The target was a ribbon-helix-helix domain-containing protein from Rhodospirillales.

Target sequence: MTSLVSRNIYVNGRRTSMRLELEVWAALEEIGAREGMTTSTLCTFINKHPRRGSFTSVIRTFALLYYRELVTILEQNQRRDHAVAENLINRALTAIK

Starting nanobody, numbered sequentially: QVQLQESGGGLVQAGGSLRLSCAASRSNLRFVLFNWYRQPPGMQRELVATIFRGGFTMYADSVKGRFTISRDRARNTVYLQMNSLKPEDTGVYYCNADRMDPETDSIYEYWGQGTQVTVSS

The predicted pose of the binder on its target:
């Protein structure tokens, strides 16, 4: 699994083409839905922060950090299920293909 | 009409702390994010911290670990807790908020008047 998907989005009112993994596009759409915004608007707000490296690198890092923080919040609010933790590596490896 | 009003600025010695507040005048509007910017003397305004509607936060590298942005939804207020303050943190701090119309994807941006923070050595 390594296919990059090109999509056109608007960032700061400018049409931009980005190539990202399908799973990263899906993550951005899910994050946007949670935050009440479109993927283009989300990327516009991410672009407001100073960055090192390419914009697509920042986007991938943002998505990872977002889900890490989300997990932290959820774990603070409830006890973690032991069986779920034991299967996470295997499930992640399966999703990569 | 949306108004953002900052408070909590002032003079503080290096190593000290301040807590800035930003109250939004319309509680029935749903903002998608709030930001804190600062403008050091003679320099351009810079983004310091962001809090998204869902609680996710982002910080400029220069303030990570020292500043914390937070939101009290009940009071419709956003805070910036500033610890371990340095003289280079001196500047005017502005609250900024973005609202999005979900049907048109239009972004409406709002700014406060600013509050002065001065950190003496």
């Amino acid at each position: 699994m390594t296919s990059l998907v090109s999509r056109n989005i608007y960032v700061n009112g400018r049409r931009t083409s980005m190539r990202l993994e399908l799973e990263v596009w899906a993550a951005l759409e899910e994050i946007g839905a949670r935050e009440g915004m479109t993927t283009s608007t989300l990327c516009t707000f991410i672009n407001k922060h100073p960055r090192r490296g390419s914009f697509t690198s920042v986007i991938r890092t943002f998505a990872l950090l977002y889900y890490r923080e989300l997990v932290t919040i959820l774990e603070q609010n409830q006890r973690r299920d032991h069986a779920v933790a034991e299967n996470l590596i295997n499930r992640a490896l399966t999703a990569i293909k | 009409q949306v108004q953002l009003q900052e408070s909590g600025g002032g003079l503080v010695q290096a190593g000290g702390s301040l807590r800035l507040s930003c109250a939004a005048s319309r509680s029935n509007l749903r903002f998608v994010l709030f930001n804190w910017y600062r403008q050091p003397p003679g320099m351009q305004r810079e983004l310091v911290a962001t809090i998204f509607r869902g609680g996710f936060t982002m910080y400029a590298d220069s303030v990570k670990g020292r500043f914390t942005i937070s939101r009290d939804r009940a009071r419709n207020t956003v805070y910036l807790q500033m610890n371990s303050l340095k003289p280079e943190d001196t500047g005017v701090y502005y609250c900024n908020a973005d609202r999005m119309d979900p049907e048109t994807d239009s972004i409406y941006e709002y700014w406060g008047q600013g509050t002065q923070v001065t950190v003496s050595s």

Nothing here rests on measurement: every structure and every effect on binding was predicted.

The first candidate carried D105E in CDR3, where the aspartate only grazed T38 in a target loop. Its predicted affinity was essentially maintained. The longer glutamate rested against T38, but this contact apparently added little, and the starting design remained the running best.

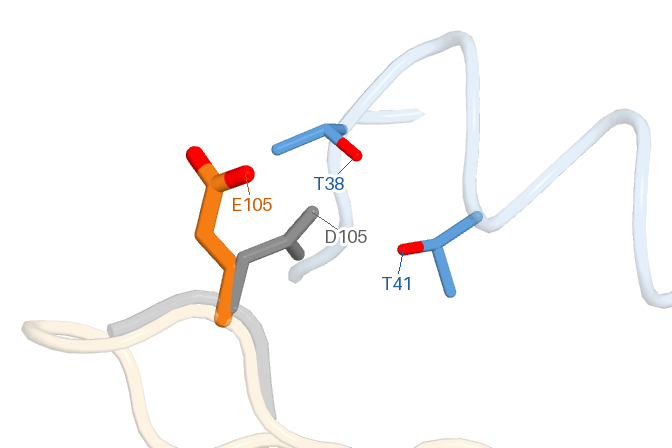
D105E beside target T38 and T41, with the old side chain in gray, the new one in orange and target residues in blue. Here and below, any dashes link polar atoms that lie close in one sampled model; only those that persist from model to model count as bonds in the text.

R53K/G54R altered CDR2. R53 had hydrogen-bonded to the backbone of target R34, and both positions had made backbone hydrogen bonds to target E35. The pair was predicted to give a stronger binder and was carried forward. The bonds to E35 survived, although the bond to R34 was lost, as was the contact of binder F52 with target F45. K53 now lay against E35, and R54 against R34 and E35. Added contact around the acidic E35 may have outweighed the like charge of R34, but the replacements were not tested separately.

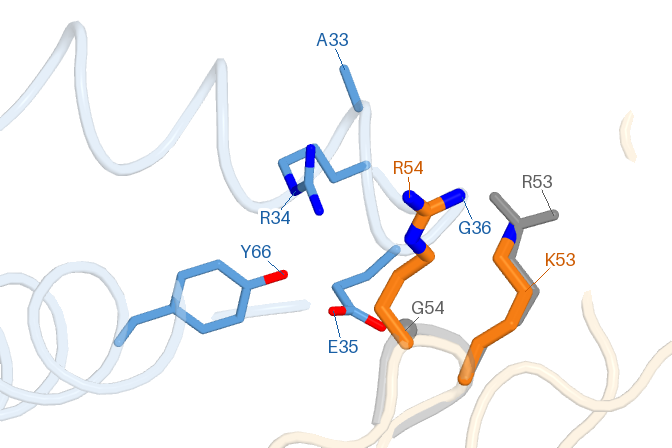
R53K/G54R near target R34, E35 and Y66.

D98N changed a CDR3 aspartate that touched target F45 and formed a salt bridge with target K48. It was computed to be an upgrade to binding and joined the running best. N98 kept the F45 contact, while the salt bridges to K48 from both this position and binder E109 disappeared. A neutral amide may have been cheaper than a carboxylate to strip of water beside an aromatic ring.

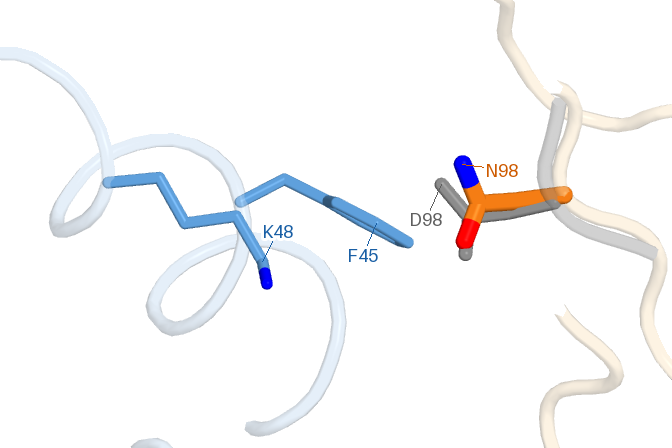
D98N with target F45 and K48.

T50V/F56K replaced two CDR2 residues: T50, hydrogen-bonded to H49 in a target loop, and F56, which lay against the target's helical F62, L65, Y66 and E69. With these replacements, the target was expected to be held far more weakly, and they were dropped. No reliable binding geometry emerged. Losing the threonine hydroxyl or placing a charge on a largely hydrophobic patch could each have been responsible.

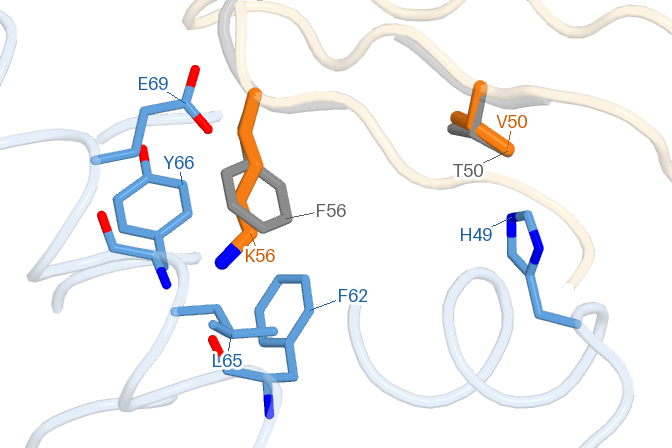
T50V/F56K superimposed on the earlier design's pose, with target H49, F62, L65, Y66 and E69.

In M58H/M100Y, the CDR2 methionine had contacted target H49 and F62, and the CDR3 methionine target M37 and T41. Predicted affinity was severely compromised, and neither replacement was kept. Y100 preserved the contacts of its predecessor, whereas H58 hydrogen-bonded to H49 but no longer reached F62. The E109 salt bridge to target K48 also returned. Lost nonpolar cover over F62 was a plausible cause, though the tyrosine may have contributed.

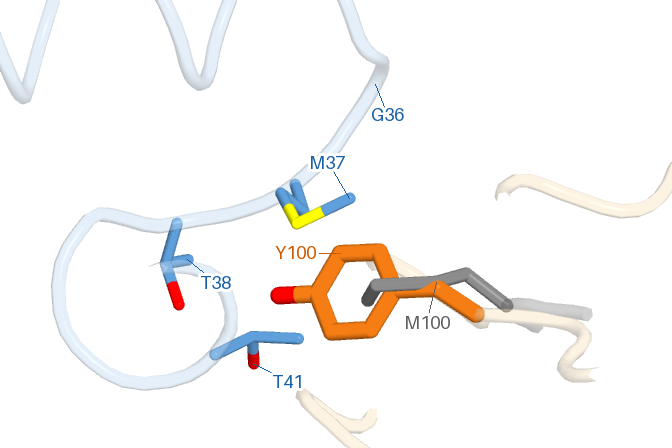
M100Y near target M37, T38 and T41.

F56I/N98Y exchanged the ring lying on target F62, L65, Y66 and E69, together with the amide beside target F45. Computed affinity went down, leaving the running best unchanged. I56 reached only Y66 and E69. Y98 still touched F45, but binder I107 no longer did. New hydrogen bonds from binder T57 to E69 apparently could not compensate for the thinner hydrophobic contact.

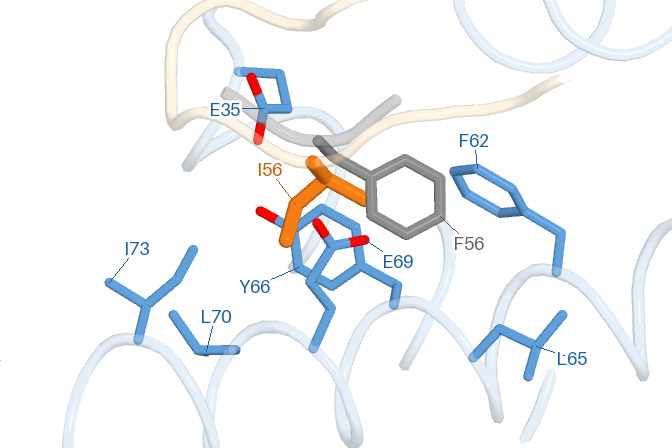
F56I near target F62, L65, Y66 and E69.

L33I/R54E combined a CDR1 replacement facing target F45 with a charge reversal against target R34 and E35. The variant's predicted affinity was about the same, and it was not adopted. I33 retained F45, although binder I107 lost it. E54 kept its backbone bond and contact with E35 but left R34, whose backbone now bonded to K53. Unless the replacements offset each other, a positive charge at position 54 was not essential.

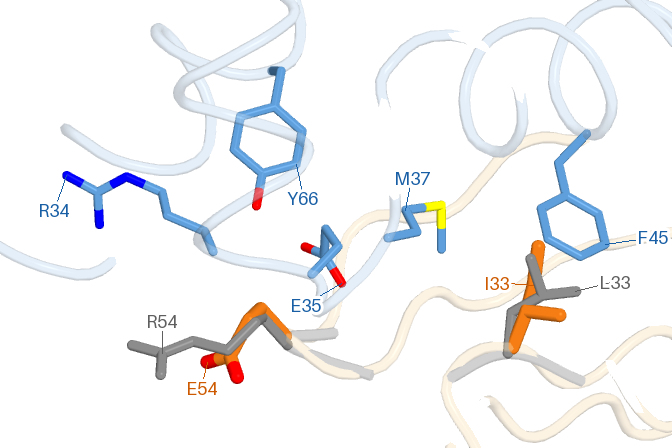
L33I/R54E with target R34, E35 and F45.

T50V/F56Y removed the hydroxyl bonded to target H49 and added one to the ring on the target's F62 patch. The result was modelled as a far weaker binder and set aside. Y56 preserved the phenylalanine's contacts, but V50 made no consistent contact, and framework L47 lost target K48, even as E109 regained it. Suspicion therefore fell on the missing H49 hydrogen bond, although T50V was never tested alone.

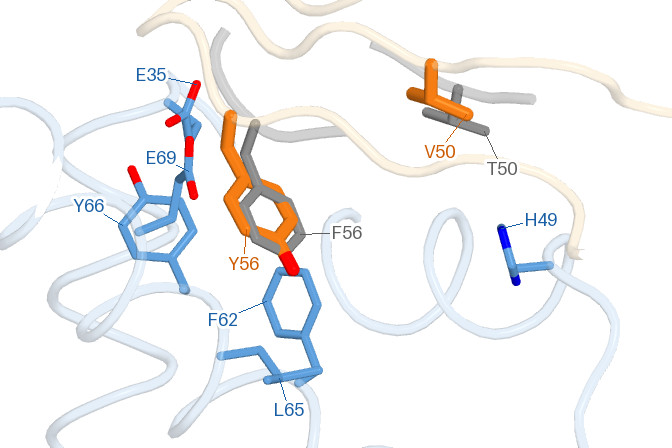
T50V/F56Y with target H49, F62, L65, Y66 and E69.

D105L put a hydrophobic side chain in place of the aspartate that skimmed target T38. It was a large predicted downgrade and was discarded. The complex could not be modelled with confidence. So faint an original contact did not explain this, though leucine may have been ill suited to a polar edge of the interface.

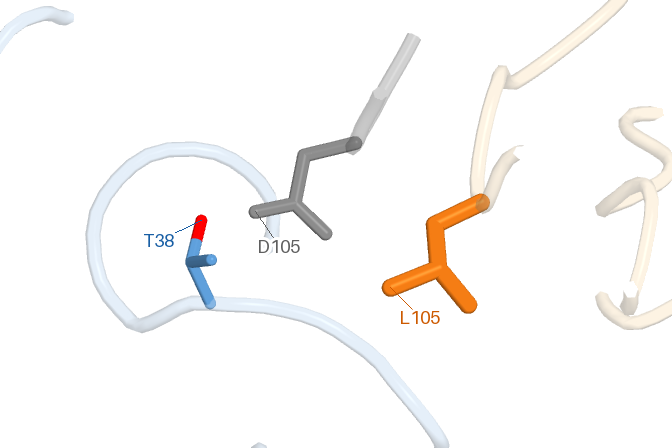
D105L superimposed on the earlier design's pose, beside target T38.

L33V/D105G shortened the leucine against target F45 and removed the side chain near target T38. The target was expected to be held about equally tightly, so the running best stood. V33 still met F45, as binder F52 now did again, while G105 had no lasting contact. The aspartate itself thus seemed dispensable, and position 33 tolerant of different aliphatic shapes.

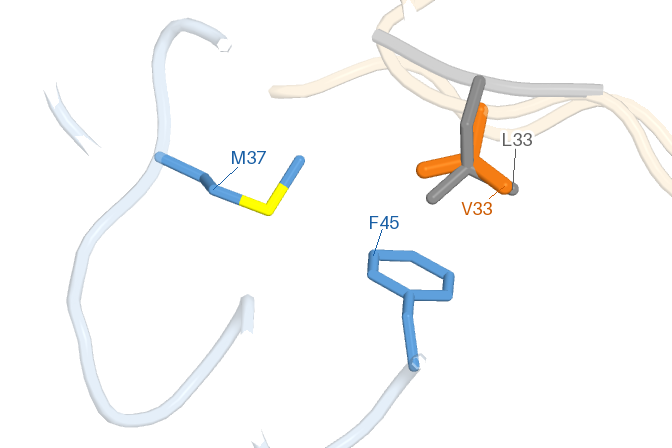
L33V with target M37 and F45.

R54Y replaced the arginine that rested against target R34 and E35. Predicted affinity was compromised, and arginine was retained. Tyrosine kept both contacts and the backbone bond to E35 while removing the like-charge pairing, so the contacts did not account for the decline. A flexible, charged side chain may have suited this polar site better.

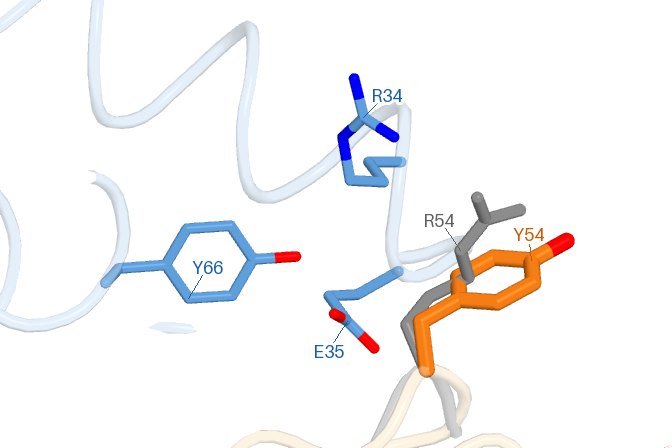
R54Y with target R34, E35 and Y66.

F52W/R54T changed the same arginine and enlarged the CDR2 ring nestled among target E35, M37, L42 and F62. Computed affinity fell, and the pair was not kept. W52 additionally reached target F45 and I46, and T54 added hydrogen bonds to E35 and Y66, but binder M100 lost target M37. The richer contacts brought no benefit, perhaps because tryptophan crowded the site or because position 54 had lost its long, charged side chain.

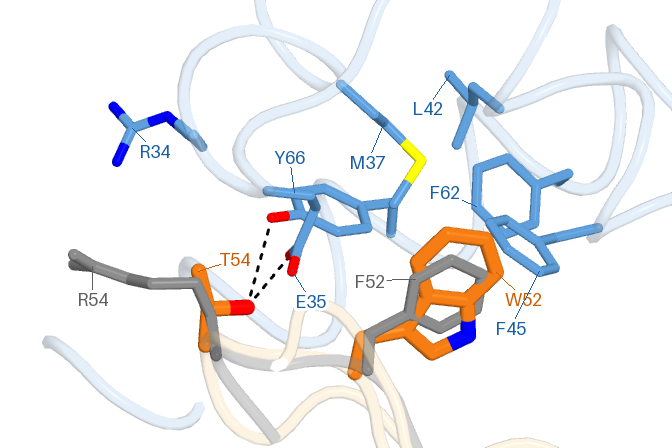
F52W/R54T among target R34, E35, M37, L42, F45, F62 and Y66.

M100A/D105N trimmed the methionine against target M37 and T41 and neutralized the aspartate near target T38. Predicted affinity increased, making this the running best. A100 only brushed the target, but N105 hydrogen-bonded to T38, binder V32 in CDR1 gained target F45, and binder I107 gained target T44. The smaller residue may have let the loops settle closer, although its effect could not be separated from that of the new bond.

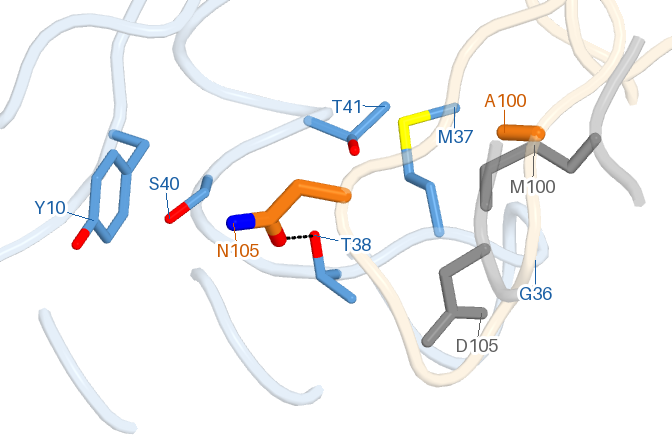
M100A/D105N near target M37, T38 and T41.

M58T/N105Q replaced the methionine spanning target H49 and F62 and lengthened the amide bonded to target T38. The candidate was predicted to be a much weaker binder and was dropped. Q105 kept the T38 bond, I107 lost target T44, and the E109 salt bridge reappeared. Like histidine earlier, T58 hydrogen-bonded to H49 but gave up F62, again suggesting that a polar bond could not replace this hydrophobic contact.

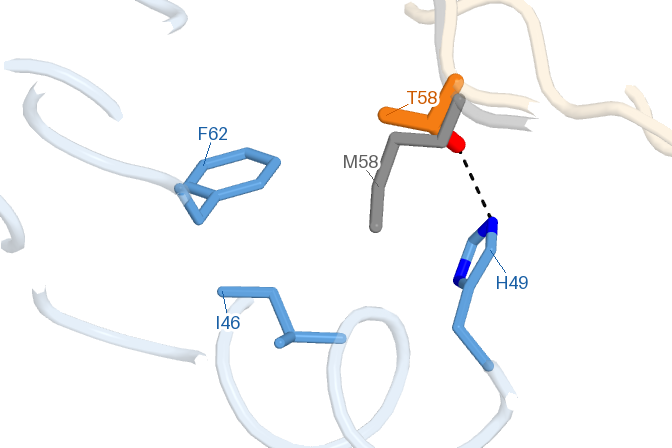
M58T with target I46, H49 and F62.

F56N substituted a small amide for the ring against target F62, L65, Y66 and E69. It amounted to a large computed downgrade, and phenylalanine stayed. No dependable pose was found. As a lone replacement, it gave the clearest evidence that this patch needed a large hydrophobic partner.

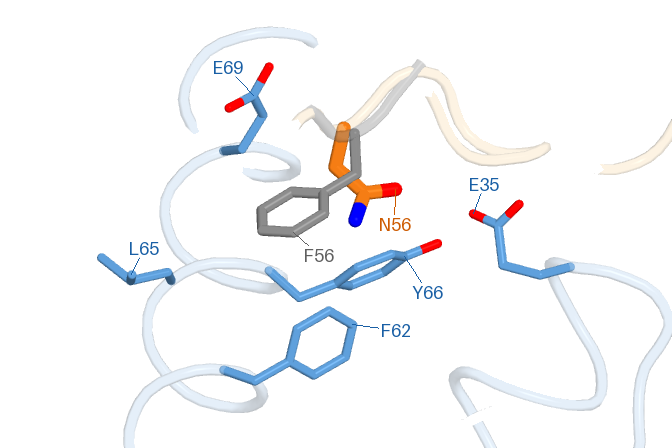
F56N superimposed on the earlier design's pose, with target F62, L65, Y66 and E69.

T104N altered a CDR3 threonine in only glancing contact with target T38 and T41. The target was predicted to be held about as tightly as before, and the replacement was not adopted. Asparagine remained just as peripheral, which probably explained why the exchange mattered so little.

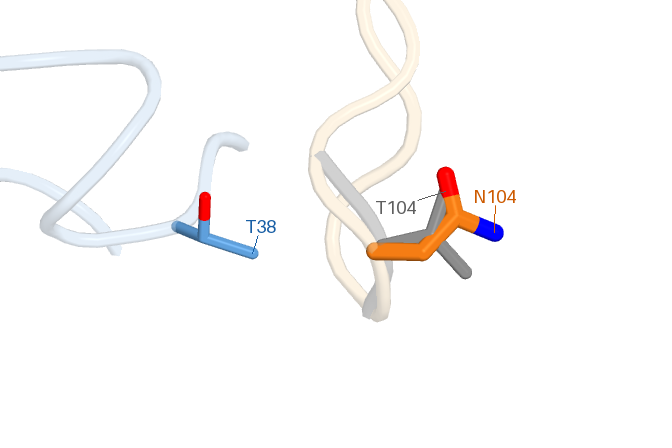
T104N near target T38.

K53Y/F56N replaced the lysine lying against target E35, with its backbone bond to that residue, and the phenylalanine on the target's F62 patch. Predicted affinity was badly compromised, and the running best was unchanged. The binder again had no credible placement. Since F56N alone had done the same, little could be inferred about Y53.

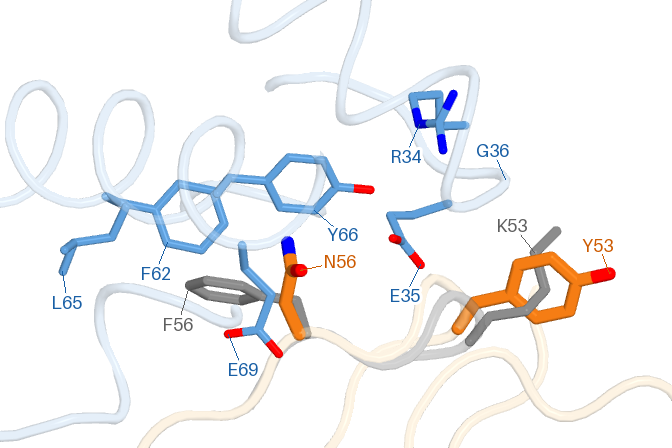
K53Y/F56N superimposed on the earlier design's pose, with target R34, E35, F62, L65, Y66 and E69.

A100F/I107H enlarged the alanine that brushed target G36, M37 and T41, and replaced the CDR3 isoleucine against target T41, T44 and F45. Modelled affinity went down, and neither replacement was kept. F100 met M37, T38 and T41, but H107 retained only F45. The contact of V32 with F45 and the bond from N105 to T38 also vanished. Bulk at position 100 may have undone the closer fit, or histidine may have matched the helix less well.

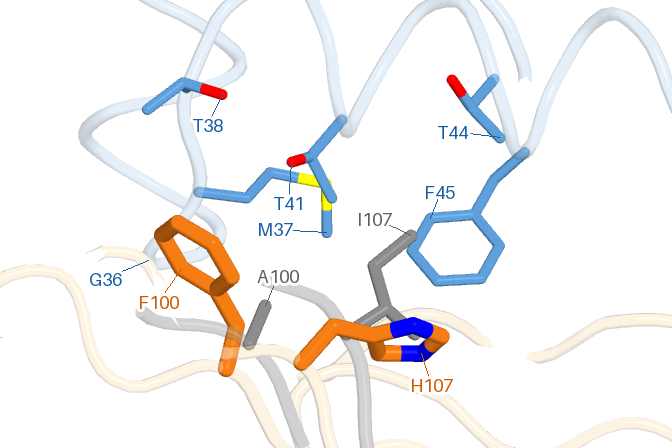
A100F/I107H near target M37, T38, T41, T44 and F45.

The best design overall therefore carried R53K/G54R/D98N/M100A/D105N. It was predicted to bind far better than the starting nanobody, through a confidently modelled interface.

Final sequence: QVQLQESGGGLVQAGGSLRLSCAASRSNLRFVLFNWYRQPPGMQRELVATIFKRGFTMYADSVKGRFTISRDRARNTVYLQMNSLKPEDTGVYYCNANRADPETNSIYEYWGQGTQVTVSS

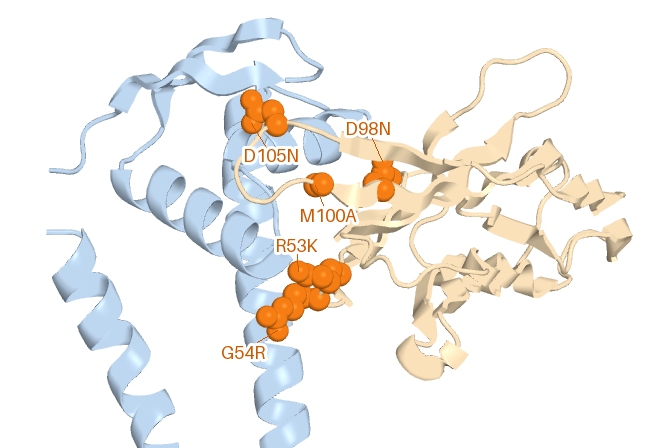
The whole final complex, with the target in pale blue, the binder in pale orange and side chains that differ from the start as orange spheres.

The predictions favored a binder that covered the target's hydrophobic surface mainly through CDR2: phenylalanine at position 56 against F62, L65 and Y66, phenylalanine at 52 among M37, L42 and F62, and methionine at 58 reaching F62. Around target F45, they favored aliphatic residues at binder positions 32, 33 and 107, with some freedom of shape at 33, and neutral asparagine over aspartate at 98. The preferred polar contacts ran from binder T50 to target H49, from the backbone of K53 and R54 to target E35, and from N105 to target T38, the last accompanied by a small residue at 100. Position 54 did best with a long, charged side chain, apparently of either sign.

The predictions argued against a small polar residue at 56 and leucine at 105. Less certainly, because these came in pairs, they disfavored polar residues at 58, loss of the hydroxyl at 50, and large rings at 100 or tryptophan at 52. Salt bridges to target K48 appeared unnecessary, and extra hydrogen bonds did not rescue candidates that gave up hydrophobic contact with F62.